# Fitting a nanobody to a PqqD family protein

A surface that mixes acidic side chains with aromatic rings poses a chemical problem: burying the rings is favorable, but stripping water from the neighboring charges is costly unless they find new partners. Such a surface, built mainly from helices beside a strand and loop, formed the site on this target, a PqqD family protein from Gammaproteobacteria. The binder was a nanobody of 116 residues. All structures and binding changes described here were computed, not measured in the laboratory.

Target sequence: MTYINQKRKEVRTIQIEQELMLHDPAVHKVYVLNPTAVCVWDLCDGKHTIEQMVAAVSTQFDNTAQADISEDVQQTLDWFSEYGLLEKKGS

Starting nanobody: EVQLQASGGGLVQAGGSLRLSCAASRSLSRFKTMGWYRQAPGKQRELVASISRRDKINYPDSVKGRFAISRDNAENTVYLQMNSLKPEDTAVYYCNTETAGFGDFWGQGTQVTVSS

Predicted structure:
Amino acid sequence: MTYINQKRKEVRTIQIEQELMLHDPAVHKVYVLNPTAVCVWDLCDGKHTIEQMVAAVSTQFDNTAQADISEDVQQTLDWFSEYGLLEKKGS
Amino acid sequence: EVQLQASGGGLVQAGGSLRLSCAASRSLSRFKTMGWYRQAPGKQRELVASISRRDKINYPDSVKGRFAISRDNAENTVYLQMNSLKPEDTAVYYCNTETAGFGDFWGQGTQVTVSS
């Protein structure tokens, strides 16, 4: 069964040059995403698998080893989850 | 929130050694890269040592062979062993961690002073 990650809709985005800022008004926190995390965040729509996120990152950043990309995507999702930036899903 | 606490600085004579420690409030497995930077008065901050989550280590030529970075995952701590210290190594030393998708986290500096 595929796990699906989805942005919490209250989180606002602000583009600053090549970086994206996420603003969570519920906790008054701002998070700055690097380009890899922006790619992952854009795919957190409840419709993409982790494998699809890895593929998208690999296409955009084609000079990085695939093992590193897979770990980068997973670490990024883990931080999104820890900071409460993703929707909680019922079973 | 990630907290990094650097310690181990001090005054040492040239040729001496110091070991810096950086204790993290999260498992080191949460970071892509961990490292040490330094900044002397009137200078830009520069990388001194880095270690990746896969143990890839980098040093600039100015410290290569004298400094060694290591980590202890059980203690969530990154170390910098500094040997054969020179007066030119005098600086505030900062530990840093990078995540794969978020920005950096920085510790407070620890002063290293090397007298001639």

Numbering runs sequentially along each chain rather than by an antibody scheme. At the start, the binder's CDR1 and CDR2 loops offered basic side chains to target D68, E71, D72 and E82, while F102 in CDR3 lay against target Y31, L33, W79, F80 and Y83. Every change was made in the binder's parent sequence, meaning the best design so far, and was carried forward only where stated.

## Trial 1: F31Q + R54K + G101Y

What F31Q + R54K + G101Y did to predicted binding was weaken it greatly. No reliable pose emerged. In the parent, F31 (CDR1) had grazed target W79, R54 (CDR2) had paired with target D68 and E71, and G101 (CDR3) had made a backbone hydrogen bond with target N34. A tyrosine may not have fitted so close to the target's main chain, although any of the changes could have contributed.

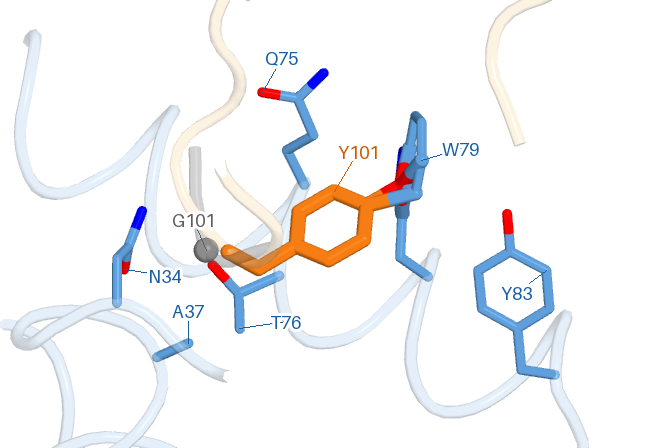
G101Y near target N34, T76 and W79, with the old side chain gray, the new one orange and target residues blue. These views use one predicted model apiece and draw its polar contacts as dashes; the discussion ignores those that don't recur across predictions.

## Trial 2: R26Y + G103F

Consider R26Y + G103F, which sharply worsened predicted binding. The complex could not be modelled with confidence. Tyrosine removed the charge that CDR1 residue R26 had offered target E82. G103 had made no lasting contact, but a large ring in its place may have disturbed CDR3.

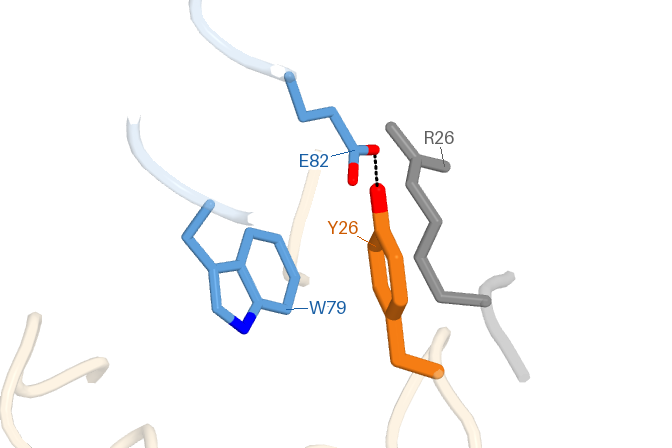
R26Y beside target W79 and E82.

## Trial 3: K32S + R53V + R54F

The K32S + R53V + R54F form was predicted to grip the target less tightly. Three positive charges in CDR1 and CDR2 were gone, along with their salt bridges to target D68, E71 and D72. The pose shifted: F54 settled against target F61, N63 and I69, and binder R30 left target W79 and E82 for D68 and D72. The new hydrophobic contacts apparently did not repay these losses.

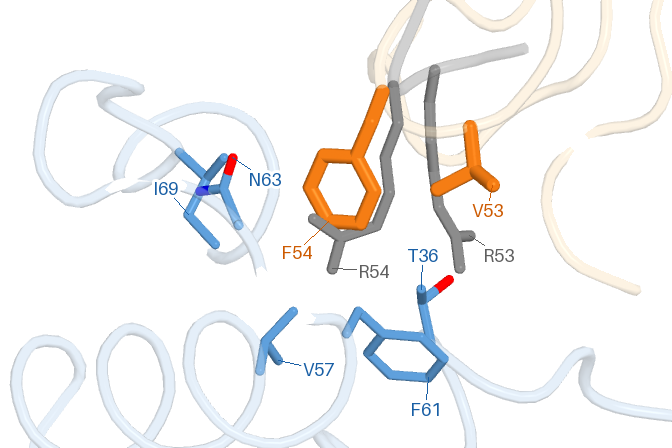
R54F and R53V near target T36, F61, N63 and I69, with the old binder laid onto the new pose.

## Trial 4: G101A + G103P

Variant G101A + G103P, modelled against the target, showed a gain in affinity. A101 kept the backbone hydrogen bond with target N34 and added packing against T76 and W79. P103 rested on target V32 and N34, where glycine had offered nothing steady, and binder T99 gained a backbone hydrogen bond to target N34. Replacing two flexible glycines plausibly both filled space and stiffened CDR3. This variant became the parent sequence.

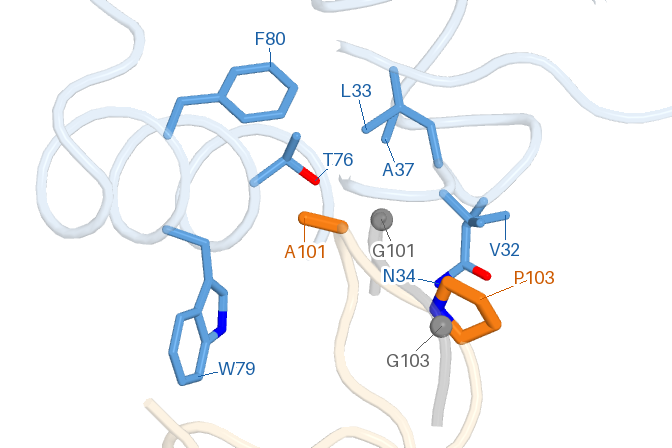
G101A and G103P among target V32, N34, T76 and W79.

## Trial 5: T99M + F102W

Carrying T99M + F102W, the binder was predicted to be weaker than the parent sequence. M99 kept threonine's contacts, and W102 touched the same target residues as phenylalanine while adding a backbone hydrogen bond to N34. However, binder V2 lost its packing on target W79, and binder R30 its hydrogen bond to that residue. The extra bulk in CDR3 may have displaced these neighbors.

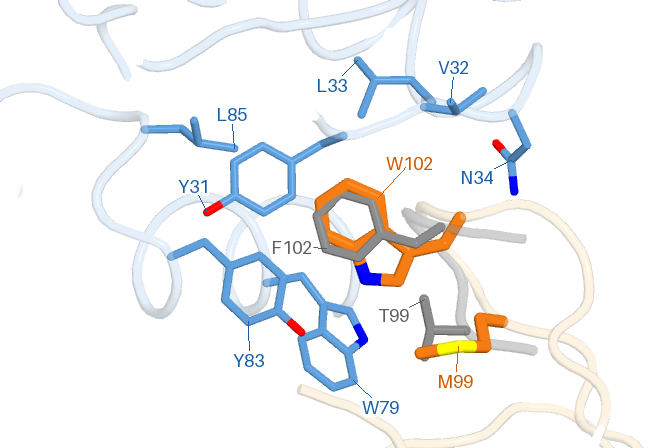
F102W and T99M near target Y31, L33, N34, W79 and Y83.

## Trial 6: S29D + R53Y + T99L

The S29D + R53Y + T99L variant's computed affinity was far lower than that of the parent sequence. D29, in CDR1, lost serine's backbone hydrogen bond to target Q75 and brought negative charge toward an acidic surface. Y53 hydrogen-bonded to target E71 but could form no salt bridges. L99 still touched target W79 but lost the bond to N34. Polar contacts thus suffered in every CDR.

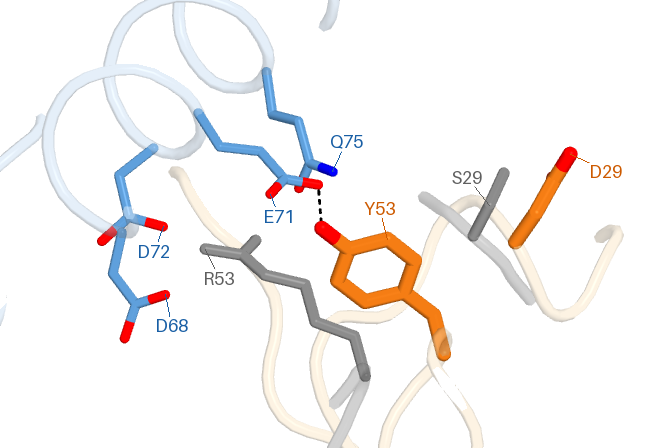
R53Y and S29D near target D68, E71, D72 and Q75.

## Trial 7: F31L + R53M + T99V

What F31L + R53M + T99V did to predicted binding was weaken it severely. No dependable pose was found. F31 had only brushed target W79, whereas R53 had paired with target E71 and D72, and T99 had bonded to target N34. All the replacements were nonpolar, but their separate effects could not be resolved.

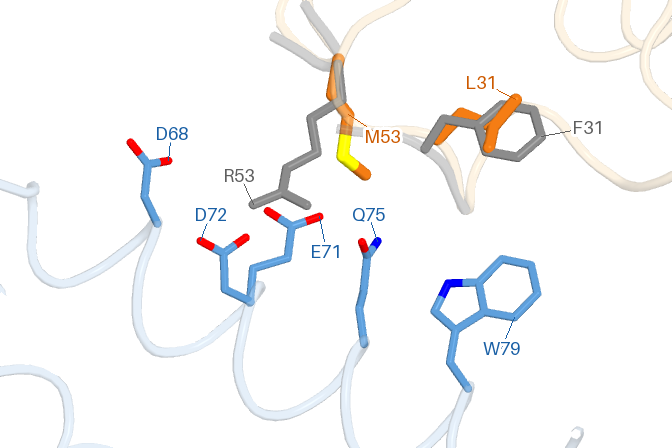
R53M and F31L laid onto the earlier design's pose, near target E71, D72, Q75 and W79.

## Trial 8: R30M + R54H + I57L

Consider R30M + R54H + I57L, which improved predicted binding. M30 gave up the salt bridge with target E82 but packed along D78, W79 and E82, with backbone hydrogen bonds to Q75 and W79. Binder F31 and F105 also gained packing on target W79, although A100 lost its bond to target N34. H54 replaced arginine's salt bridges with a hydrogen bond to target E71, and L57, also in CDR2, made no steady contact. Better burial of the tryptophan probably outweighed the lost charges, and the variant became the parent sequence.

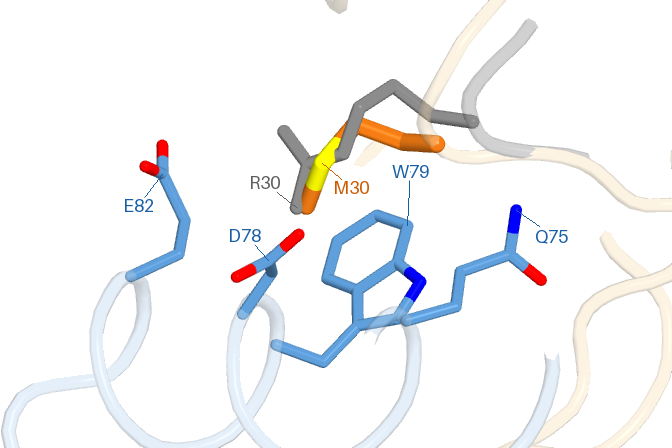
R30M against target Q75, D78, W79 and E82.

## Trial 9: T99V + A100Y

The T99V + A100Y form was predicted to grip the target far less tightly. Y100 made more contacts than alanine, reaching target E71, Q75 and W79 as well as D72. Yet V99 lost the bond to target N34, and binder S29 and F31 lost theirs to target Q75. The large ring may have pried CDR1 away from the helix, so that a local gain cost more elsewhere.

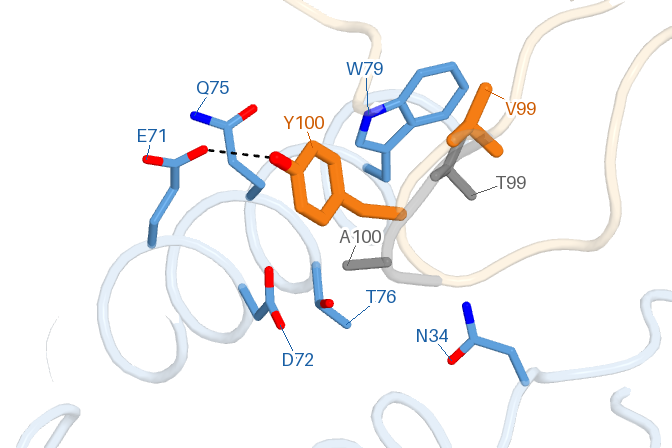
A100Y and T99V near target N34, E71, D72, Q75 and W79.

## Trial 10: R53Y + A100K + F102N

Variant R53Y + A100K + F102N, modelled against the target, showed a large loss in affinity. Its placement was uncertain. Besides removing R53's salt bridges and lengthening the small residue beside target D72, it put a polar amide where F102 had met target L33, W79 and Y83. Asparagine was probably a poor match for that hydrophobic patch.

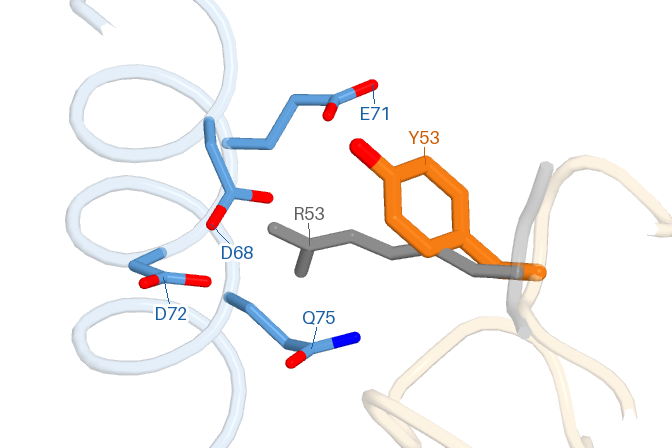
R53Y laid onto the earlier design's pose, near target D68, E71, D72 and Q75.

## Trial 11: R26H + R53P + T99M

Carrying R26H + R53P + T99M, the binder was predicted to be stronger than the parent sequence. H26 exchanged a salt bridge for a hydrogen bond to target E82 and packed against both W79 and E82. M99 preserved threonine's contacts, and A100 regained its bond to target N34, though A101 and F105 slipped off target W79. P53 gave up all of arginine's contacts, a loss that makes the result hard to explain from contacts alone. R53 was evidently dispensable in this setting, and T99M, part of a setback in trial 5, was acceptable with different partners. This variant became the parent sequence.

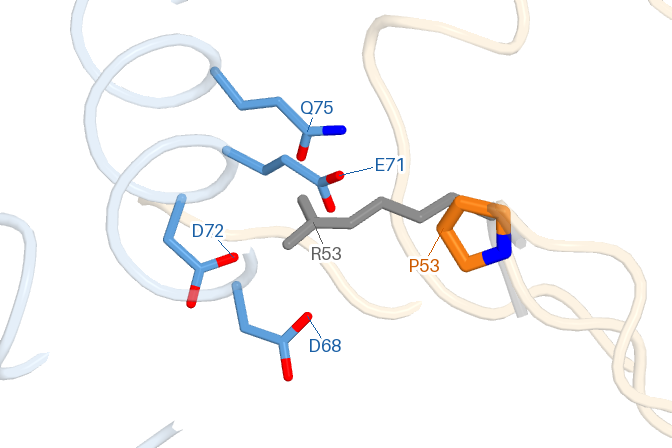
R53P near target D68, E71, D72 and Q75.

## Trial 12: S29K + K32M + A101T

The S29K + K32M + A101T variant's computed affinity fell far below that of the parent sequence. No credible pose remained. S29 had bonded to target Q75, and methionine could not replace K32's salt bridge with target D72. The branched threonine may also have crowded the space where A101 met target N34 and T76.

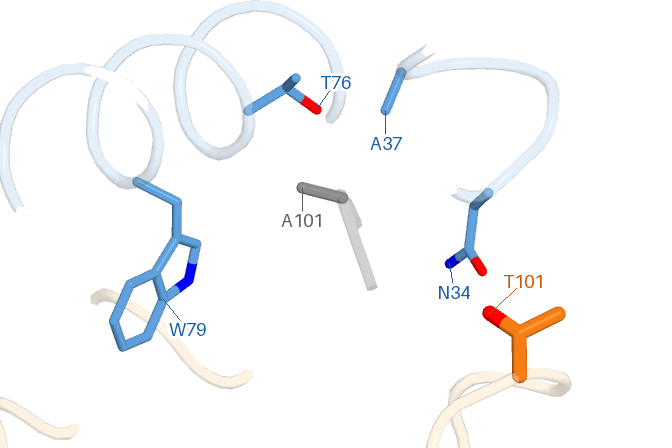
A101T laid onto the earlier design's pose, near target N34, A37, T76 and W79.

## Trial 13: K32A + P103L

What K32A + P103L did to predicted binding was weaken it markedly. The binder could not be placed reliably. Alanine removed the charge facing target D72, while leucine removed the rigid ring resting on target V32. Losing either the ion pair or the loop constraint could have been responsible.

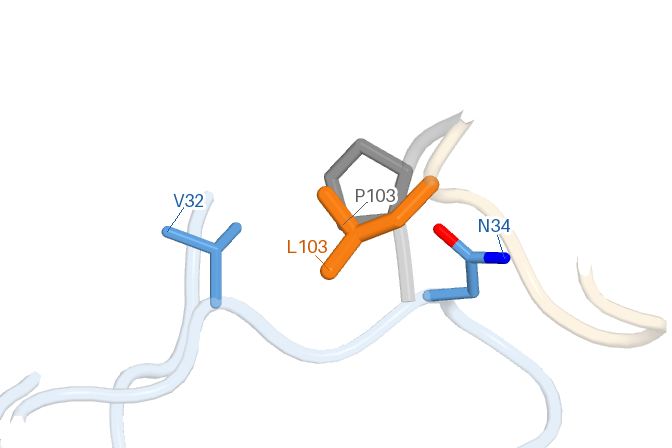
P103L laid onto the earlier design's pose, beside target V32 and N34.

## Trial 14: H26Y + F102T

Consider H26Y + F102T, which greatly worsened predicted binding. There was no trustworthy pose to inspect. Threonine was probably too small to span target Y31, L33, W79 and Y83 as F102 had, and tyrosine may not have reproduced H26's hydrogen bond to target E82.

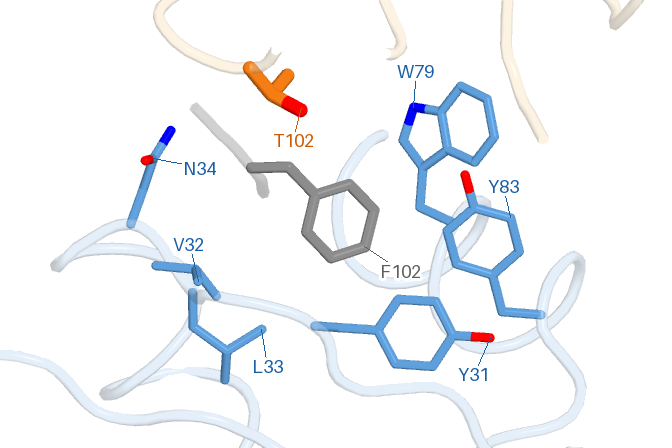
F102T laid onto the earlier design's pose, near target Y31, L33, W79 and Y83.

## Trial 15: H26I + F31L + P103E

The H26I + F31L + P103E form was predicted to grip the target much less tightly. I26 still touched target W79 but no longer engaged E82. L31 scarcely reached target W79 and lost the bond to Q75, while binder K32 and A100 stopped packing on target D72. E103 added a backbone hydrogen bond with target V32, which apparently could not offset the looser fit of CDR1.

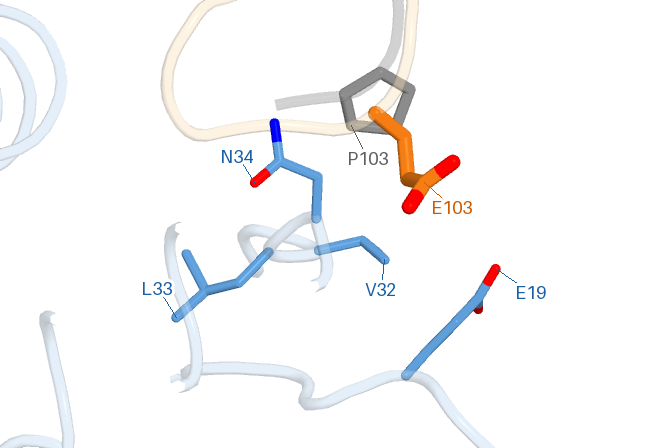
P103E near target E19, V32, L33 and N34.

## Trial 16: F31W + A100K + A101F

Variant F31W + A100K + A101F, modelled against the target, showed a steep loss in affinity. It yielded no convincing pose. F31 had packed on target W79, and the two alanines had sat close against target N34, D72, Q75 and T76. Enlarging all three probably overfilled the center of the interface.

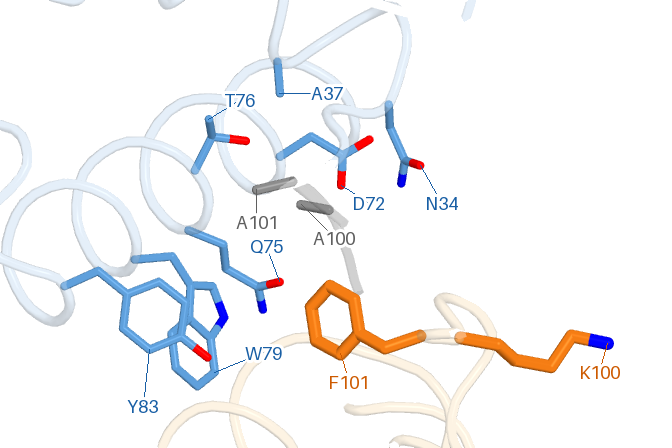
A101F and A100K laid onto the earlier design's pose, near target N34, D72, T76 and W79.

## Trial 17: S29D + F31H + F102I

Carrying S29D + F31H + F102I, the binder was predicted to be far weaker than the parent sequence. Its orientation was unresolved. Both phenylalanines had packed on target W79, and neither polar histidine nor branched isoleucine was likely to copy their broad nonpolar faces. Aspartate again brought negative charge to a position that had bonded to target Q75.

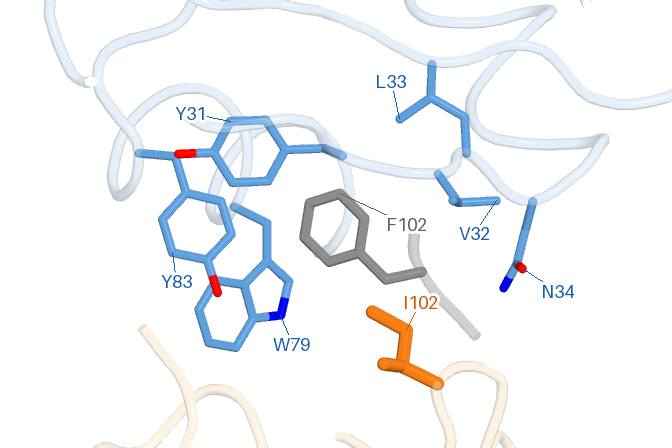
F102I laid onto the earlier design's pose, near target Y31, L33, W79 and Y83.

## Trial 18: F31H + M99H + A100Y

The F31H + M99H + A100Y variant's computed affinity was much lower than that of the parent sequence. No pose could be assigned with confidence. Histidines replaced two nonpolar side chains that had lain on target W79, and tyrosine enlarged the alanine beside target D72 and Q75. Poorer burial and crowding were both plausible causes.

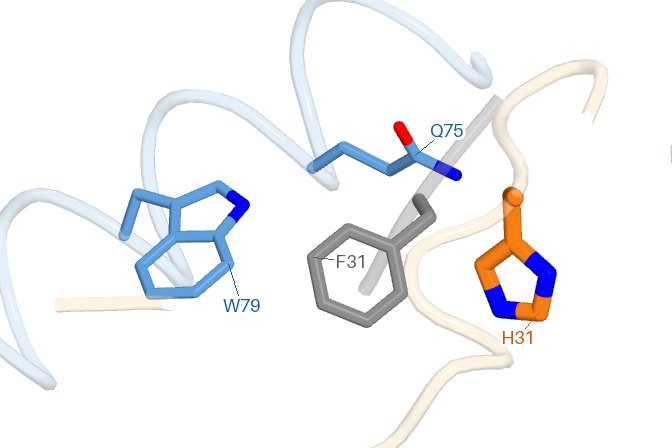
F31H laid onto the earlier design's pose, beside target Q75 and W79.

## The final design

The best design came from trial 11 and carried R26H + R30M + R53P + R54H + I57L + T99M + G101A + G103P. It was predicted to bind far better than the starting nanobody, with a confidently modelled interface.

Final nanobody: EVQLQASGGGLVQAGGSLRLSCAASHSLSMFKTMGWYRQAPGKQRELVASISPHDKLNYPDSVKGRFAISRDNAENTVYLQMNSLKPEDTAVYYCNTEMAAFPDFWGQGTQVTVSS

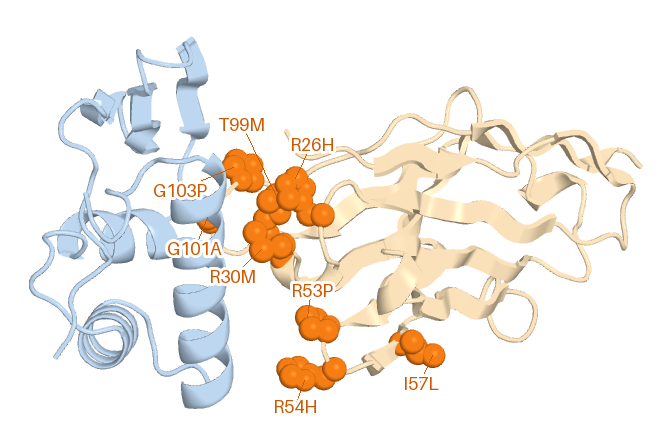
The final complex, with the target pale blue, the binder pale orange and side chains that differ from the start shown as orange spheres.

## What this target wants from a binder

Because changes always came in groups, the preference at any single position remains an inference. The predictions favored surrounding target W79 with binder V2, H26, M30, F31, M99 and F102. Phenylalanine suited positions 31 and 102, methionine suited 30 and 99, and histidine at 26 combined packing with a hydrogen bond to target E82. Backbone hydrogen bonds anchored CDR1 to target Q75 and CDR3 to target N34, with small alanines at 100 and 101 and proline at 103 apparently allowing a close approach.

The acidic surface did not require a positive charge opposite every carboxylate. Four arginines were replaced on the way to the best design, and H54 met target E71 with a hydrogen bond, although every variant lacking K32, the partner of target D72, fared worse. The predictions argued against bulky side chains at binder positions 100 and 101, charge at 29, leucine or valine at 99, and replacing either central phenylalanine.